# An antibody Fv against bacterial acylphosphatase

The surface this antibody covers on bacterial acylphosphatase is a helix and the strands beside it. The helix runs from acidic residues at one end to arginines at the other, with hydrophobic side chains where it meets the strands.

Target sequence: MTIIRVHLQIAGRVQGVGYRAFTHQQAQLQGLSGYVRNLADGRVEAVAEGSENAIEALIRACRRGPQLARVDQVQLRLLDATGEFSDFLIRR

Starting Fv: VH: QVQLQQSGPRLVRPSQTLSLTCAISGDSISRSGAYWSWIRQSPSRGLEWLGRTLVLSGPINKYAVSVESRITVNPDTSRNQFTLQLNSVTPEDTALYYCARIPFEGLPDDNFNYWGQGTLVTVSS VL: QSALTQPASVSGSPGQSITISCTGTSSDFGEYGDVHWYQQHPDKAPKVLLYEDSKRPSGVSSRFSGSKSGNTASLTISGLQAEDQADYHCQSYDSNSRWVFGGGTKLTVL

Predicted complex (target, then binder):
Amino acid sequence: MTIIRVHLQIAGRVQGVGYRAFTHQQAQLQGLSGYVRNLADGRVEAVAEGSENAIEALIRACRRGPQLARVDQVQLRLLDATGEFSDFLIRR
Amino acid sequence: QVQLQQSGPRLVRPSQTLSLTCAISGDSISRSGAYWSWIRQSPSRGLEWLGRTLVLSGPINKYAVSVESRITVNPDTSRNQFTLQLNSVTPEDTALYYCARIPFEGLPDDNFNYWGQGTLVTVSS
Amino acid sequence: QSALTQPASVSGSPGQSITISCTGTSSDFGEYGDVHWYQQHPDKAPKVLLYEDSKRPSGVSSRFSGSKSGNTASLTISGLQAEDQADYHCQSYDSNSRWVFGGGTKLTVL
């Protein structure tokens, strides 16, 4: 099973709408490790590692977001995993 | 400017292997966030996604269930190209074959307009 | 055989509106939900017309709109023009993120 990494930067009305909690829940359901955090410019950043299917599911969930969010843009990069994460955390 | 140029035979006999090449210019096959894909089209079945490769440190491939026992998609990073090999072809494999660069993220500004010119392959004895 | 069902053909007169349906099974349309639409003119590769059910790429006329409810997506073309005569394909994903296409719909502008 090949493990990959995604780095996401999400723009729109995505802070203060439960986005990080939503992302954490989706990552847990898919067995992903990594983190999600708010950026000072109003975007959300997520980094996740896991199987390709799990990463694809997370990305689709992040493009929808929770009901109160408006997701305008998702920038992503697919990368080789480093294995540095043991859990998926919400960060400051 | 991304361009995809296809090459390969247009006539293949039943039971043989269909082999097509897609050469990439204006981008790198190792570009993060791109799926280098093969799609075919026939009057009877319409568009069919066949499979793709994602190239990170090595290839990560996914194939359509209908052909997964017969298909291989191979990237060649040194030549900046990727190939389709479809084994044990039958006349049902007669189709117009496209290669395509399909972004993982699905955003529209660069996403779905990078297709090869198409290669009509006939499988016939 | 396509996993997504589209009508084989539809027709309309200039200025009219038409709707093309795309119906999947619940497992194929599932929680991923995203349906993309492609327009294909003769002898050309398909081009994205709508993505993520209803979003339009830059340069696509607002005459093209999309919606999805349950297991059925719809593409609506208002104000039909001769240039709209083309094949239209819907595309979504199975549970393993493989692409699945509809069978395609030939639109004839009368």

All structures and binding effects here are predicted by computer, not measured in a laboratory. Numbering is sequential along each chain. Antibody residues are marked heavy or light, and all others belong to the target. Each mutant is compared with the parent sequence, meaning the best design so far.

## Along the helix

Light Y51, in the framework, only grazes target R63. What does light Y51W do?

Prediction: Computed binding stays level, and the parent sequence is kept. Tryptophan finds no lasting contact, so its larger ring seems to have nothing to engage.

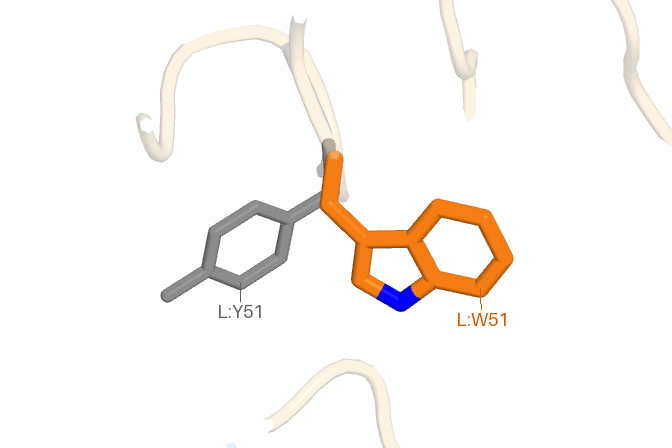
Light Y51W, with the old side chain gray and the new one orange; target residues, blue in other close-ups, are too distant to be drawn. Dashes in these pictures mark polar contacts in a single prediction; some don't hold up in repeat predictions, and the text doesn't count them.

Light Y93 in CDR-L3 rests against target R60. How does light Y93E fare?

Prediction: The mutant roughly matches the parent sequence in silico and is set aside. Glutamate forms a salt bridge with R60 but sits near the likewise negative E56, which loses its bridges to heavy R52 and heavy K62. Gain and losses may cancel.

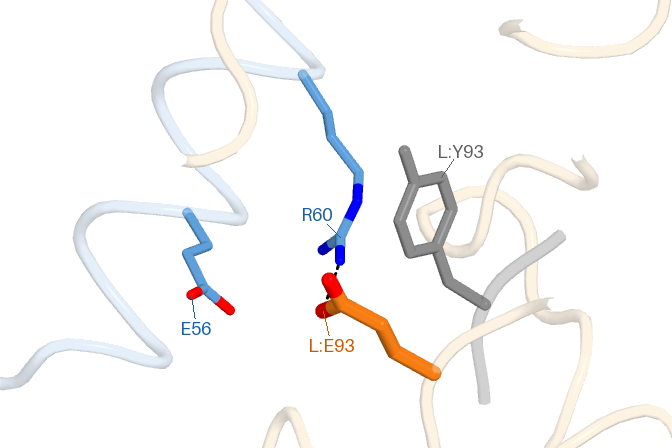
Light Y93E with target E56 and R60.

Heavy E105 in CDR-H3 brushes target R63 and L76. What follows from heavy E105G?

Prediction: The modelled interface improves, and this mutant becomes the parent sequence. The glycine backbone hydrogen-bonds to R63 and heavy Y35 gains packing against E56, although heavy R52 loses its salt bridge to E56. Removing a little-used side chain may let the loop settle against the helix.

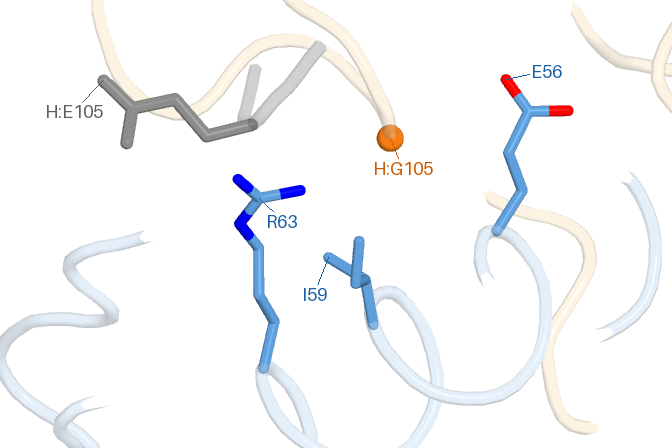
Heavy E105G with target E56, I59 and R63.

Heavy Y35 in CDR-H1 hydrogen-bonds to target E52 and E56 and leans on the latter. What is the effect of heavy Y35H?

Prediction: Computed binding hardly moves, so tyrosine stays. Histidine scarcely reaches E56, but salt bridges form from heavy R52 to E56 and from heavy K62 to E52, perhaps in compensation.

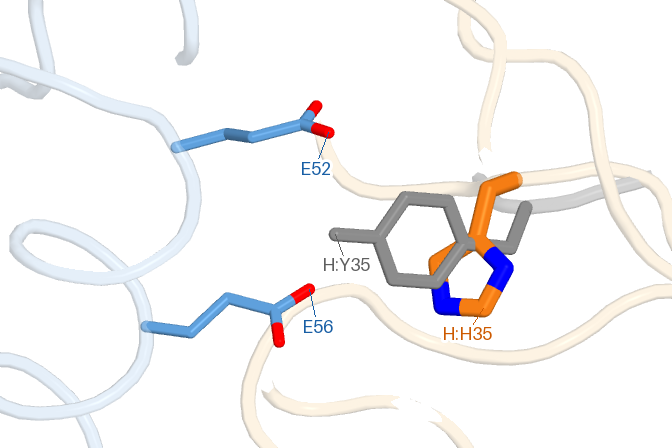
Heavy Y35H with target E52 and E56.

## The strands and the edges of the site

Heavy L56 in CDR-H2 lies against target I4 and L78. How does heavy L56I compare?

Prediction: The two perform about equally in silico, and leucine is kept. Isoleucine also reaches L79 and D80, and the heavy G105 backbone bonds to E56. Light S97 loses hydrogen bonds to E56 and R60, which may offset those gains.

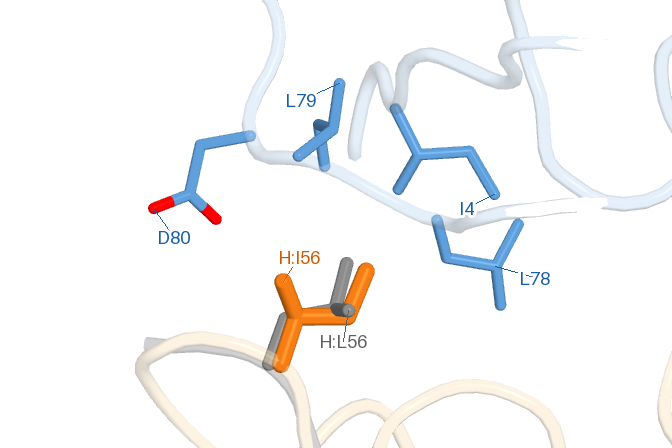
Heavy L56I with target I4, L78, L79 and D80.

Light Y32 in CDR-L1 hydrogen-bonds to target Q26 and contacts A61 and R64. What happens with light Y32F?

Prediction: The modelled interface is no better or worse, and the mutation is dropped. Phenylalanine holds no stable contact, while heavy F104 picks up L76. The tyrosine's contacts may be worth little.

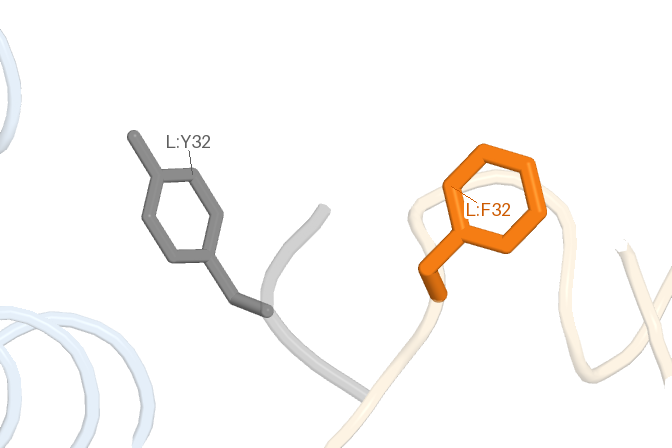
Light Y32F, with no target residue near enough to be drawn.

Heavy I60 in CDR-H2 sits against target T2. What does heavy I60S bring?

Prediction: Computed binding goes down, so isoleucine remains. Serine hydrogen-bonds to E52 and the heavy S57 backbone to D80, but the T2 contact disappears. The new polar bonds apparently cannot replace the nonpolar bulk.

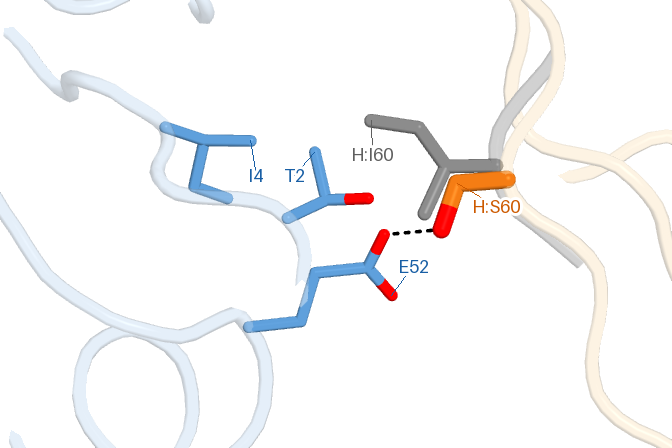
Heavy I60S with target T2, I4 and E52.

What if the same isoleucine, against target T2, is instead changed by heavy I60N?

Prediction: This mutant also underperforms in silico and is discarded. Asparagine still meets T2, so contacts alone do not explain the result. Together, the two polar replacements suggest a preference for isoleucine's hydrophobic, branched side chain.

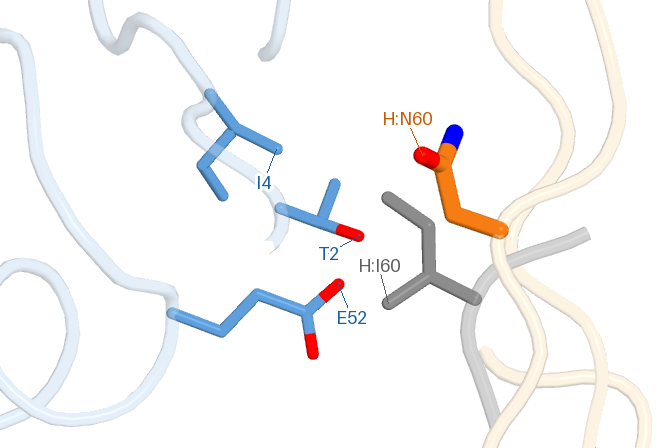
Heavy I60N with target T2, I4 and E52.

Heavy L56 covers target I4 and L78. What does an aromatic ring, through heavy L56F, do there?

Prediction: Computed binding holds steady, and the parent sequence stands. The ring adds L79 and D80 to its contacts, possibly balanced by losses elsewhere: the hydrogen bonds from heavy S57 to D80 and light S97 to E56, and the packing of heavy F104 against I4.

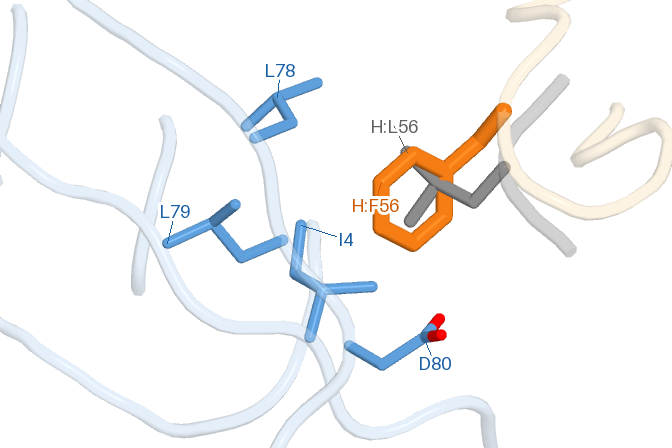
Heavy L56F with target I4, L78, L79 and D80.

Heavy L54 in CDR-H2 also touches target L78. How does heavy L54Y perform?

Prediction: It is about even in silico and is not adopted. Tyrosine keeps the L78 contact, while heavy F104 loses I4. The extra size appears to offer nothing over leucine.

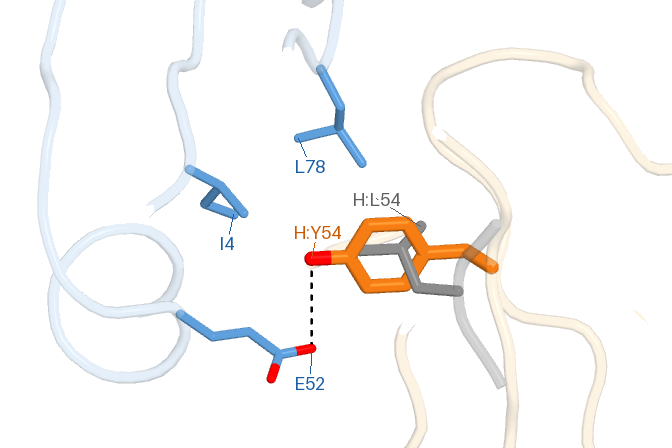
Heavy L54Y with target I4, E52 and L78.

Light Y32 bonds to target Q26 and lies against A61 and R64. What comes of light Y32I?

Prediction: Computed binding is essentially unchanged, and tyrosine is retained. Isoleucine merely skims R60. As with phenylalanine, the original contacts vanish at no clear cost, suggesting that they are dispensable.

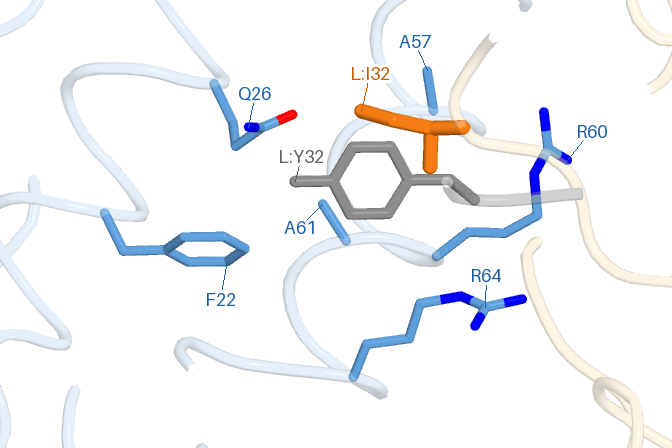
Light Y32I with target residues including Q26, R60, A61 and R64.

Heavy S32 in CDR-H1 hydrogen-bonds to the backbone of target L78. What does heavy S32N change?

Prediction: Computed binding goes up, and the mutation joins heavy E105G in the parent sequence. Asparagine preserves the backbone bond and adds packing against R77 and L78. Its greater length probably gives a closer fit along the strand.

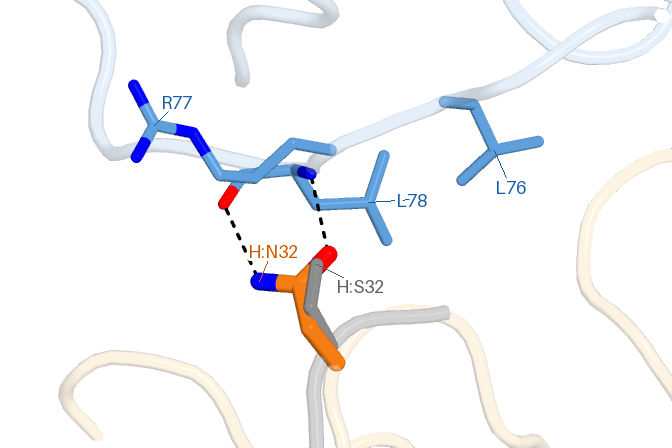
Heavy S32N with target L76, R77 and L78.

## Across helix and strand

Heavy Y35 bonds to and presses against target E52 and E56, heavy L56 now contacts I4, L78 and L79, and light S97 in CDR-L3 hydrogen-bonds to E56. What do heavy Y35I, heavy L56H and light S97N do together?

Prediction: The mutant outperforms the parent sequence in silico, and all three mutations are carried forward. Heavy H56 keeps the packing and adds hydrogen bonds to D80 and the L79 backbone. Light N97 rests on E56 and hydrogen-bonds to R60 and to both the side chain and backbone of N53. Heavy I35 hardly meets E56, but heavy R52 regains its salt bridge there, and heavy I60 reaches E52.

Heavy F104 loses I4, and a like-charge approach between light K68 and target R64 disappears. The richer hydrogen bonding is a plausible cause of the gain, though no single mutation can be credited.

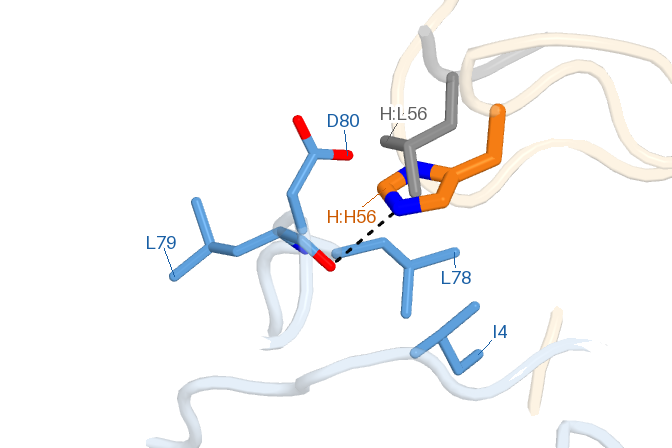
Heavy L56H with target I4, L78, L79 and D80.

Light Y93 still lies against target R60. What happens when light Y93F removes its hydroxyl?

Prediction: The modelled interface fares about the same, so tyrosine stays. Phenylalanine also contacts R60, implying that the ring is enough for this packing.

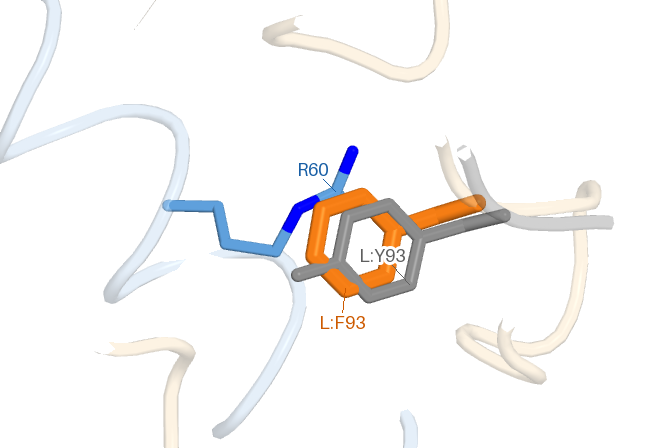
Light Y93F with target R60.

Heavy H56 covers target I4, L78 and L79 and bonds to L79 and D80. Heavy G105 now only grazes E56, I59, R60 and R63, while light D34 in CDR-L1 lies against R64 in a salt bridge. What results from combining heavy H56N, heavy G105E and light D34G?

Prediction: The modelled interface deteriorates, and none of the three is kept. Heavy N56 retains the hydrogen bonds without the packing, light G34 lets go of R64, and E52 loses its contacts with heavy I60 and heavy K62. In return, heavy E105 meets I59, both it and light E52 form salt bridges with R63, and light N97 bonds to E56. The losses presumably outweigh these gains, but each mutation's share is unknown.

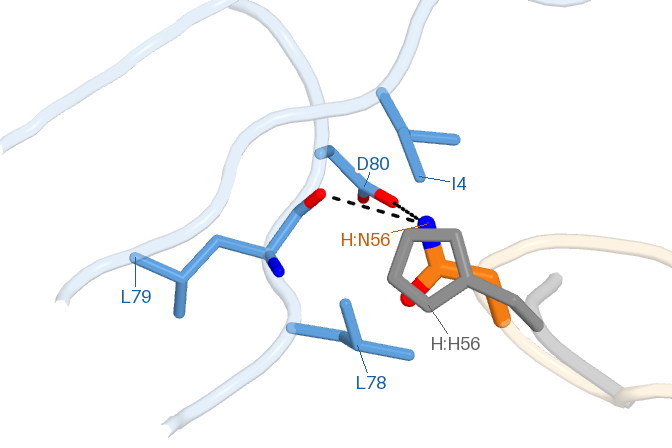
Heavy H56N with target I4, L78, L79 and D80.

Heavy H56 combines packing against target I4, L78 and L79 with hydrogen bonds to L79 and D80. How does heavy H56V alone fare?

Prediction: Computed binding remains about level, and histidine is kept. Valine touches only L78 and L79 and makes neither hydrogen bond, so packing along the strand may matter more here than polar contacts.

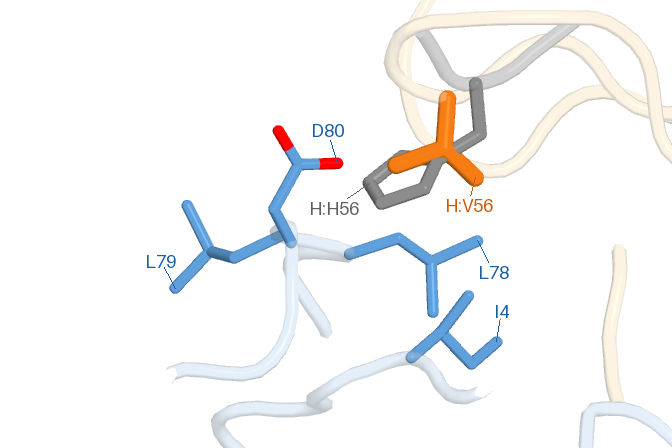
Heavy H56V with target I4, L78, L79 and D80.

## The whole interface

The best design carries heavy S32N, Y35I, L56H and E105G, plus light S97N. It far outperforms the starting Fv in silico, and its interface is predicted with confidence.

Final Fv: VH: QVQLQQSGPRLVRPSQTLSLTCAISGDSISRNGAIWSWIRQSPSRGLEWLGRTLVHSGPINKYAVSVESRITVNPDTSRNQFTLQLNSVTPEDTALYYCARIPFGGLPDDNFNYWGQGTLVTVSS VL: QSALTQPASVSGSPGQSITISCTGTSSDFGEYGDVHWYQQHPDKAPKVLLYEDSKRPSGVSSRFSGSKSGNTASLTISGLQAEDQADYHCQSYDSNNRWVFGGGTKLTVL

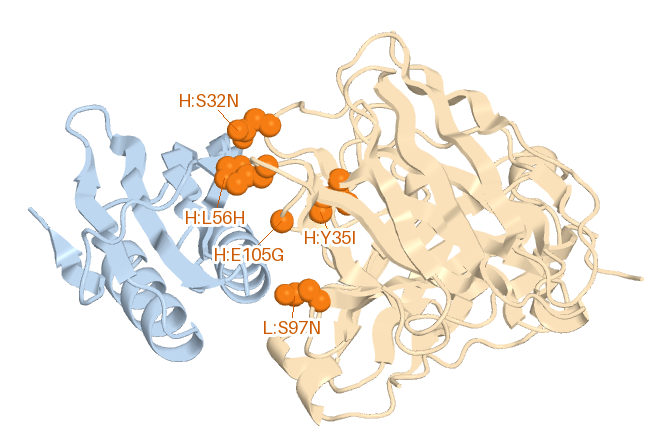
The final complex, with the target pale blue, the binder pale orange and side chains that differ from the start as orange spheres.

The predictions favor a hydrophobic center on target L78. Heavy F104, never itself mutated, spans from there to I55 and I59, with heavy L54 also covering L78. Heavy position 56 accepts varied side chains that pack along the strand, and heavy position 32 suits asparagine, which both packs and bonds to the backbone.

Along the helix, the favored design matches charges: heavy R52 and heavy K62 face E52 and E56, while light D34 and light D53 face R64. Between them, light N97 bonds to N53 and R60, and a ring at light position 93 rests on R60. Glycine is preferred to glutamate at heavy position 105.

The predictions argue against small polar replacements for heavy I60, and against combining heavy H56N, heavy G105E and light D34G. Larger aromatic side chains at light position 51 or heavy positions 54 and 56 bring no computed gain.